An antibody against the Immunity MXAN-0049 domain protein of Rhodopirellula maiorica

The target, Immunity MXAN-0049 protein domain-containing protein, which may be one domain of a longer sequence: MPVISRRLRDFLTQLECKFESFELETSQLVGDESFYFVNLLESLDCFDRQSSMFVERGGFATSISKLRLANIDHKIEPPVYRISKTIPALTAVSDVSSTSIIEQGFTGFSLVKPENWRNPALIT
The starting antibody, heavy-chain variable domain then light-chain variable domain: VH: EVQLVESGGGLVQPGGSLRLSCAASGFSDNGPGFHWVRQAPGKGLEWVAYILPVLNQMYYADSVKGRFTISADTSKNTAYLQMNSLRAEDTAVYYCARRRPYTGDDPGSGSGFAYWGQGTLVTVSS VL: DIQMTQSPSSLSASVGDRVTITCRASQSINDELAWYQQKPGKAPKLLIYSTSTLQSGVPSRFSGSRSGTDFTLTISSLQPEDFATYYCQQRDRYLFTFGQGTKVEIK

Here is the predicted structure of the unmutated complex.
Amino acid sequence: MPVISRRLRDFLTQLECKFESFELETSQLVGDESFYFVNLLESLDCFDRQSSMFVERGGFATSISKLRLANIDHKIEPPVYRISKTIPALTAVSDVSSTSIIEQGFTGFSLVKPENWRNPALIT
Amino acid sequence: EVQLVESGGGLVQPGGSLRLSCAASGFSDNGPGFHWVRQAPGKGLEWVAYILPVLNQMYYADSVKGRFTISADTSKNTAYLQMNSLRAEDTAVYYCARRRPYTGDDPGSGSGFAYWGQGTLVTVSS
Amino acid sequence: DIQMTQSPSSLSASVGDRVTITCRASQSINDELAWYQQKPGKAPKLLIYSTSTLQSGVPSRFSGSRSGTDFTLTISSLQPEDFATYYCQQRDRYLFTFGQGTKVEIK
Repeated sequence: MPVISRRLRDFLTQLECKFESFELETSQLVGDESFYFVNLLESLDCFDRQSSMFVERGGFATSISKLRLANIDHKIEPPVYRISKTIPALTAVSDVSSTSIIEQGFTGFSLVKPENWRNPALIT
Repeated sequence: EVQLVESGGGLVQPGGSLRLSCAASGFSDNGPGFHWVRQAPGKGLEWVAYILPVLNQMYYADSVKGRFTISADTSKNTAYLQMNSLRAEDTAVYYCARRRPYTGDDPGSGSGFAYWGQGTLVTVSS
Repeated sequence: DIQMTQSPSSLSASVGDRVTITCRASQSINDELAWYQQKPGKAPKLLIYSTSTLQSGVPSRFSGSRSGTDFTLTISSLQPEDFATYYCQQRDRYLFTFGQGTKVEIK
């Protein structure tokens, strides 16, 4: 479950993303900044099992070495969502949202196209 | 206090054009997107259009695609509906509507229209 | 496209009656359904969102529930001020659809 700043959480609200958030109790370890656990509540079944390379476990795609997405209706694609049935849980953003997200200057993550995505667990 | 006020309705001939406005007050500039919902005399509600201003994303009902354009001016906290090639079946009261901001504290808060204007009447008749 | 079939189109009931209104979705929409009350000459009023959550200020006699793709609005004890037309509304991401409406008349 990712931990995010108040600014990123507020931006998800502006995007009208469907999510849960839980404020962290940070009184002794972090200054006066607020941080949140966030759970995205929108997901798409867009993992392309035919063109991706992965290990299947219990209906989930694991150890993904080649990521490909399909069956996305861009007219109704959420701004930010989870890709269904992947381990670890992958987060995707629409192309339209990506420019606005980049302009916000958030740190701690990078946006990459699916074909350029590299599994951190497989990089040495 | 949150308020939505529609204006710009009136009588127009078939094939004509009209521009509706929805002025919002009491919302933050970062508030939810704007929706237009219409109701023909004696009929039910029909969703028409939606704009998400932060992304400039617009969505339309099939019945109005290609004829209506939704837009917003975030500096004035105002949405617009440009209606072209009007037809008799476009005769309706047009409501502006907004959802509460979707916060992580109430993940369901954005699923319905909590805020409505009073409506503005558009009559398309020769 | 998701279609909402609302029933009945109208009903008559007495003060104190239990009233049930149903909307059926043409396909699964999870819990993304809202209910509205509309009185003549007024804008609709949100009663329930997310299938069963009461909007602030809505009396507890209103409730919402779900069984599969069938969604139900219940008024447990009808009051004179509940004379109105009721609409369900679904959200499919950025597209929205209303049911046809149910007119509730007090006998």

Where does the antibody sit? Residues are counted straight along each chain. The site on the target joins a helix end (Phe11 to Leu15), a loop (Glu16 to Lys18) and a strand (Phe19 to Ser21), flanked by loops around Glu42 and Ile76 and by a helix near Ser97. It mixes greasy patches with charges, notably Glu16, Lys18, Glu42 and Lys75. In the starting model, heavy-chain Tyr50 and Arg99 hold Glu16, heavy-chain Leu52, Val54 and Leu55 cover Leu15, and light-chain Glu32 pairs with Lys18.

How are the changes judged? Both the structures and the verdicts on binding are computed from predicted complexes; nothing here is measured.

What happens when light-chain Arg91 becomes lysine, R91K? The mutation is computed to be neutral, and the starting antibody remains the best design so far. Neither side chain makes a steady contact with the target in these models. That fits the flat result, as does the chemistry: one positive charge replaces another.

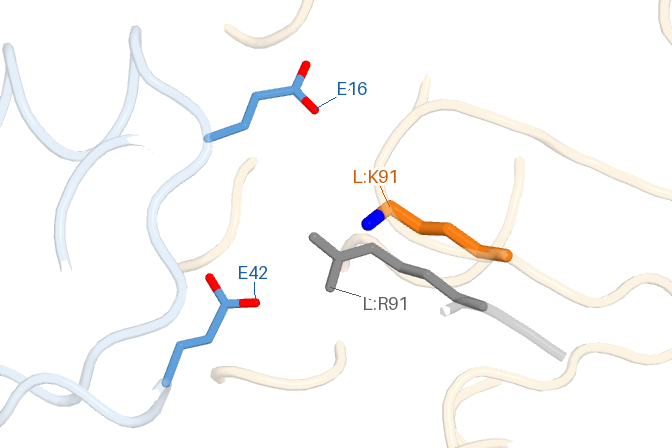
Light-chain R91K, with the old side chain gray, the new one orange, and target residues Glu16 and Glu42 blue. The close-ups each come from a single predicted structure, whose polar contacts are dashed; the text goes by what most predictions agree on, which may be fewer bonds.

What if heavy-chain L52N and light-chain Y94H are made together? The pair is computed to be unfavorable, so the best design so far is unchanged. Before, heavy-chain Leu52 lies against the target's Leu15 and Glu16, and light-chain Tyr94 against Ile76 and Pro78. Afterwards neither new side chain is placed with confidence. Both spots are greasy, and more polar side chains probably suit them less, but the step cannot say which mutation does the harm.

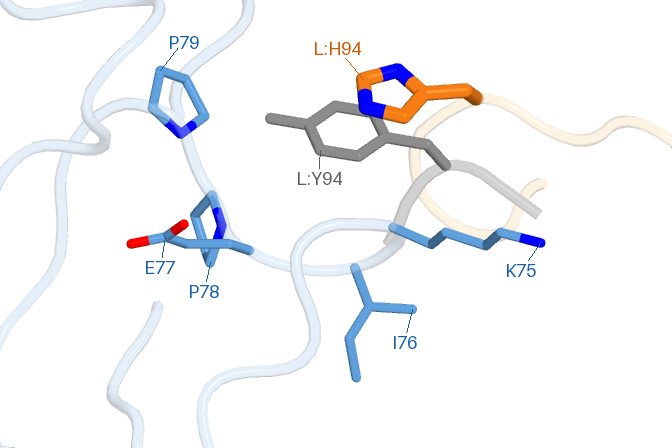
Light-chain Y94H beside target residues Lys75, Ile76, Glu77, Pro78 and Pro79.

And heavy-chain Y102V combined with light-chain D92N? This pair is computed to be favorable, by a plain margin, and becomes the best design so far. Heavy-chain Tyr102 had covered the target's Cys17, Lys18 and Phe19; Val102 keeps only Phe19, while its backbone hydrogen-bonds to Thr13. Nearby, heavy-chain Thr103 gains a backbone hydrogen bond to Ser21, and Pro107 reaches Lys18. Light-chain position 92 has almost no contact either way. The smaller valine may let the loop settle closer, though the two mutations are not separated.

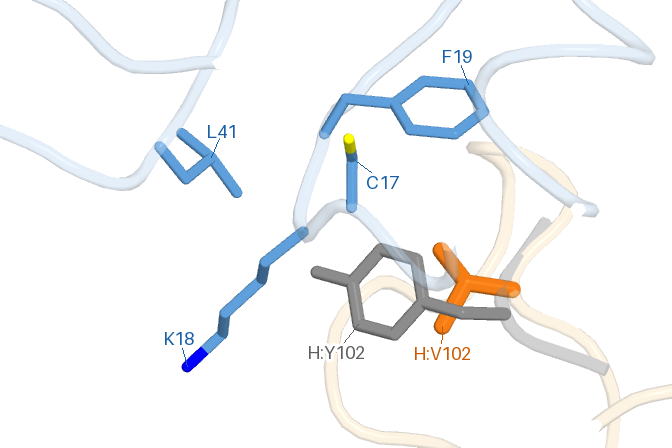
Heavy-chain Y102V beside target residues Cys17, Lys18, Phe19 and Leu41.

Can light-chain Glu32 be turned into a lysine, E32K? The mutation is computed to be strongly unfavorable, and the best design so far stands. Glu32 forms a salt bridge with the target's Lys18; Lys32 loses it and comes only marginally near Glu42. New contacts from light-chain Asp1 and Arg93 do not make up the difference, and heavy-chain Val102 and Thr103 lose theirs. The likely reason is charge: lysine facing lysine repels where glutamate attracts.

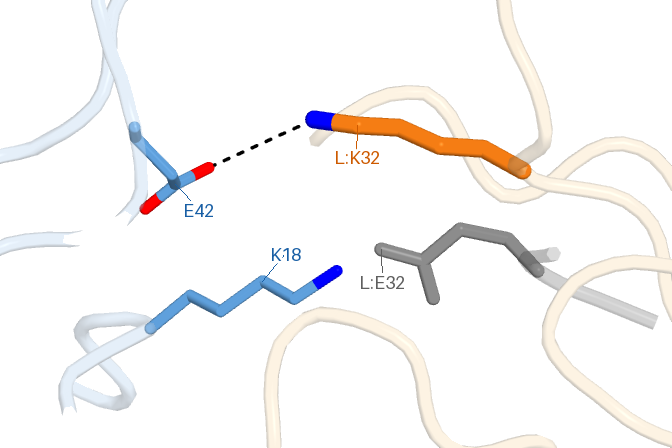
Light-chain E32K beside target residues Lys18 and Glu42.

Would a larger side chain at heavy-chain position 52 help, as in L52W? It is computed to be strongly unfavorable, leaving the best design so far in place. Trp52 still covers the target's Leu15 and Glu16, and even adds a hydrogen bond to the backbone of Gln14. Yet heavy-chain Gly33 and Tyr50 both lose their hydrogen bonds to Glu16, and Val54 loses Leu15. Tryptophan is probably too bulky here, costing its neighbors more than it gains.

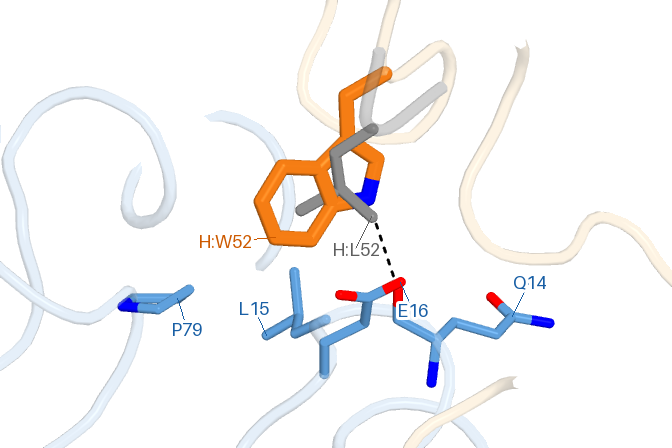
Heavy-chain L52W beside target residues Gln14, Leu15, Glu16 and Pro79.

What does heavy-chain Pro107 contribute, if it is replaced by serine in P107S? The mutation is computed to be unfavorable, and the best design so far is kept. Pro107 rests against the target's Lys18, Phe19, Glu20 and Leu41, whereas Ser107 has only faint contact with the first two. Heavy-chain Thr103 also loses its backbone hydrogen bond to Ser21. Serine is smaller and more polar, so it likely gives up greasy contact surface.

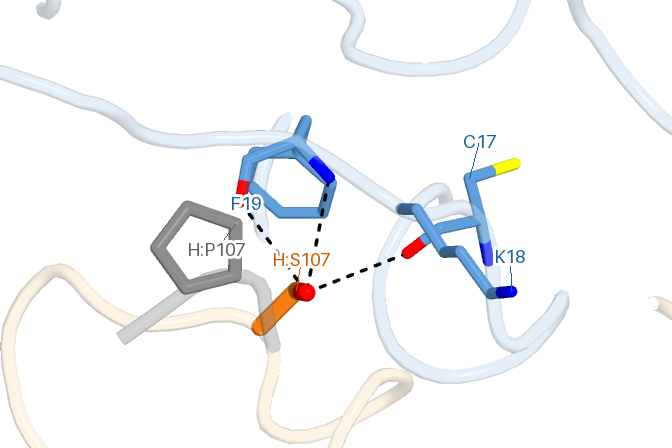
Heavy-chain P107S beside target residues Cys17, Lys18 and Phe19, with the old binder laid onto the new pose.

Is there room for a side chain at heavy-chain Gly33, as in G33N? The mutation is computed to be unfavorable, and the best design so far does not change. The glycine's backbone hydrogen-bonds to the target's Glu16; Asn33 bonds to the same residue through its side chain instead. What disappears is elsewhere: heavy-chain Val102 loses Thr13 and Phe19, and Thr103 loses Ser21. Perhaps the added bulk disturbs the neighboring loop.

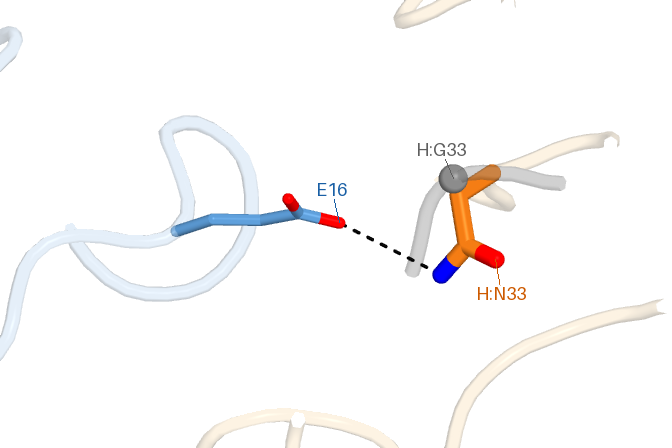
Heavy-chain G33N beside target residue Glu16.

How does a polar side chain fare at heavy-chain position 54, in V54N? It is computed to be unfavorable, so the best design so far carries on. Val54 touches the target's Phe11, Gln14 and Leu15, and its backbone hydrogen-bonds to Ser100. Asn54 hydrogen-bonds to Gln14 but leaves Phe11 and Leu15 uncovered. One polar bond seems a poor trade for greasy contact.

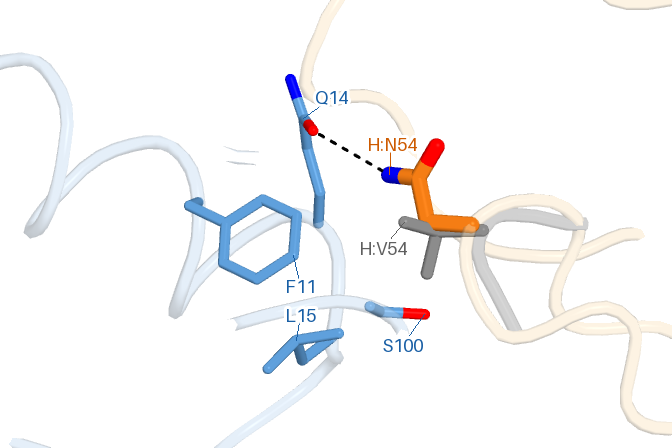
Heavy-chain V54N beside target residues Phe11, Gln14, Leu15 and Ser100.

Heavy-chain Tyr50 faces an acid, so what does a positive charge do there, in Y50R? The mutation is computed to be strongly unfavorable, and the best design so far holds. Tyr50 hydrogen-bonds to the target's Glu16, while Arg50 has no reliably modelled position. Opposite charges ought to attract, so charge alone does not account for the result, and the contacts leave it largely unexplained.

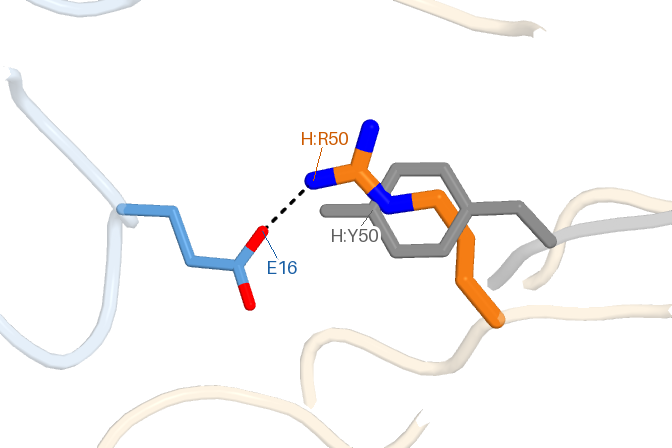
Heavy-chain Y50R beside target residue Glu16.

What about light-chain R91Y and R93K in one step? Together they are computed to be strongly unfavorable, and the best design so far is retained. In that design Arg93 forms a salt bridge with the target's Glu42 and lies against Ile76 and Pro78; Lys93 keeps only Ile76. Arg91 has little contact, while the backbone of Tyr91 hydrogen-bonds to Lys18. Heavy-chain Pro107 also loses Lys18 and Leu41. The loss of contact around position 93 may matter, but the blame cannot be divided between the two.

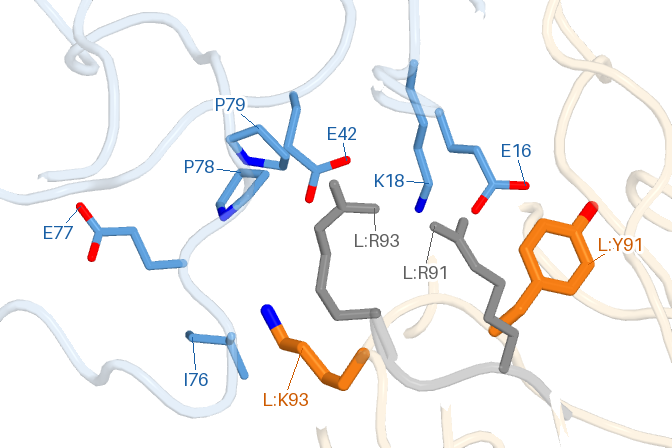
Light-chain R91Y and R93K beside target residues Glu16, Lys18, Glu42, Ile76, Glu77, Pro78 and Pro79.

And if light-chain Arg93 alone becomes phenylalanine, R93F? This mutation is computed to be favorable, again by a plain margin, and gives a new best design so far. The salt bridge to the target's Glu42 goes, but Phe93 lies against Glu42, Leu44, Ile76 and Pro78. Heavy-chain Asp62 also gains a salt bridge with Lys75. A flat aromatic ring probably suits this largely greasy pocket better than a charged chain.

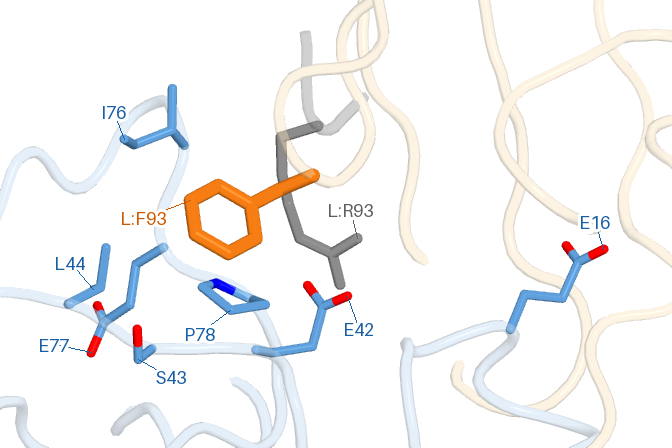
Light-chain R93F beside target residues Glu16, Glu42, Ser43, Leu44, Ile76, Glu77 and Pro78.

Does lysine work at heavy-chain position 50, in Y50K? It is computed to be strongly unfavorable, and the best design so far, now with Phe93, stays. Lys50 does form a salt bridge with the target's Glu16, where Tyr50 had a hydrogen bond. However, the whole pose shifts, heavy-chain Val54 loses Leu15, and Gly104 loses its backbone pairing with Ser21. The new charge pair apparently does not repay that disturbance.

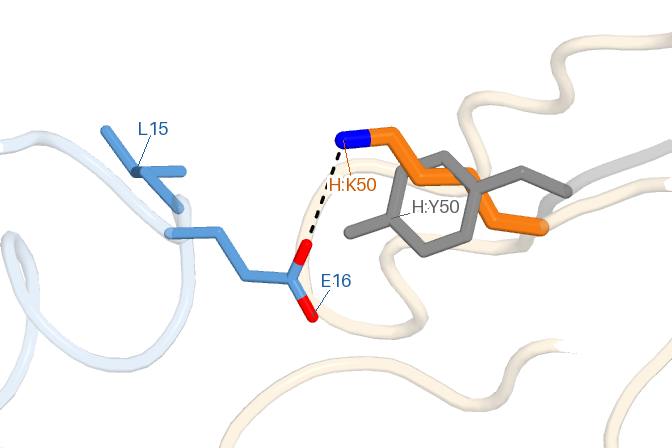
Heavy-chain Y50K beside target residues Leu15 and Glu16.

Could heavy-chain position 54 take a large aromatic side chain, in V54Y? The mutation is computed to be unfavorable, and the best design so far is untouched. Tyr54 keeps the target's Phe11 and Gln14 and adds a hydrogen bond to Gln104, but loses Leu15. Heavy-chain Leu55 also comes away from Phe11. The ring is probably too large for a place that a compact valine fills.

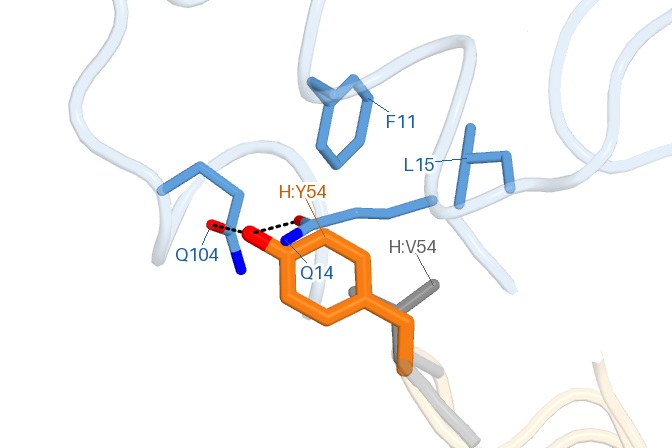
Heavy-chain V54Y beside target residues Phe11, Gln14, Leu15 and Gln104.

What follows from light-chain E32W together with R91H? The pair is computed to be unfavorable, and the best design so far remains. Glu32 gives up its salt bridge with the target's Lys18, though Trp32 lies against Lys18 and Leu41. Arg91 gives up a salt bridge with Glu42, and the backbone of His91 bonds to Lys18 instead. Heavy-chain Arg99 loses contacts with Glu16 as well. Losing two charge pairs is a plausible cause, but the step does not weigh one mutation against the other.

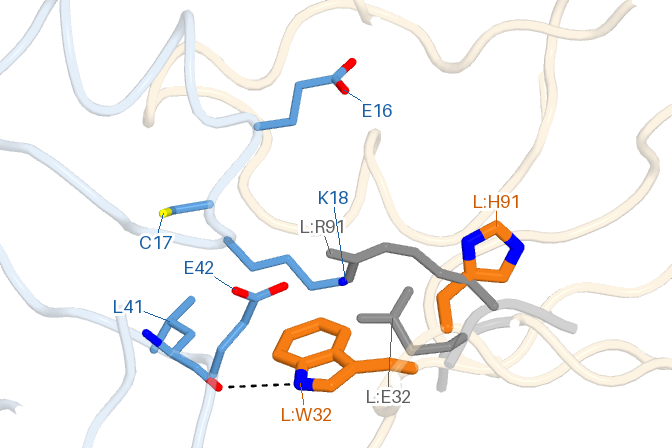
Light-chain E32W and R91H beside target residues Glu16, Cys17, Lys18, Leu41 and Glu42.

Which antibody comes out best overall? It is the one carrying heavy-chain Y102V with light-chain D92N and R93F. It is computed to be strongly favorable against the starting antibody, although its modelled interface is only moderately confident.

The best design overall, heavy-chain then light-chain: VH: EVQLVESGGGLVQPGGSLRLSCAASGFSDNGPGFHWVRQAPGKGLEWVAYILPVLNQMYYADSVKGRFTISADTSKNTAYLQMNSLRAEDTAVYYCARRRPVTGDDPGSGSGFAYWGQGTLVTVSS VL: DIQMTQSPSSLSASVGDRVTITCRASQSINDELAWYQQKPGKAPKLLIYSTSTLQSGVPSRFSGSRSGTDFTLTISSLQPEDFATYYCQQRNFYLFTFGQGTKVEIK

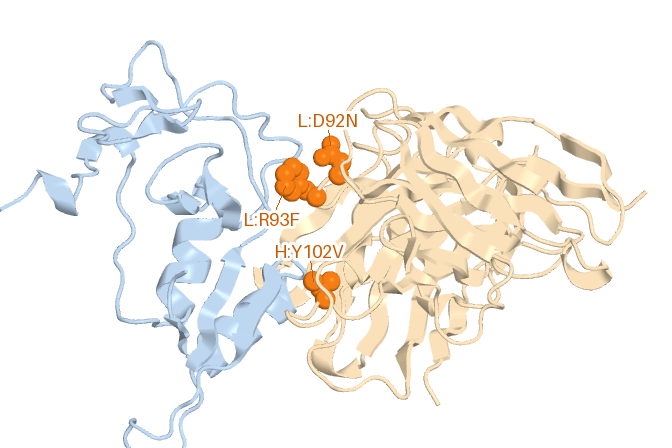
The whole complex of the best design, with the target pale blue, the binder pale orange, and the side chains that differ from the start as orange spheres.

What, then, does this target want from a binder? The predictions favor a heavy chain that grips Glu16 while covering Leu15 with compact, greasy side chains. Tyrosine is preferred at position 50, since both arginine and lysine fare much worse. Glycine suits position 33 better than asparagine. Valine at 54 beats both asparagine and tyrosine, and leucine at 52 beats tryptophan; asparagine there also loses, but only alongside another mutation. Proline at 107 is worth keeping for its contact with the Lys18 to Leu41 area. Valine at 102 appears in a winning pair, so its own share is unknown.

On the light chain, the predictions favor an aromatic side chain at position 93, against Ile76, Pro78 and Leu44. They favor an acid at position 32, opposite Lys18: lysine there is much worse, and tryptophan loses as part of a pair. Position 91 accepts lysine in place of arginine, while tyrosine and histidine appear only in losing pairs, so their own effect stays open. What to avoid is a positive charge facing Lys18, bulk or polarity where a small greasy side chain covers Leu15, and the assumption that one new bond to Glu16 or Gln14 pays for contacts lost around it.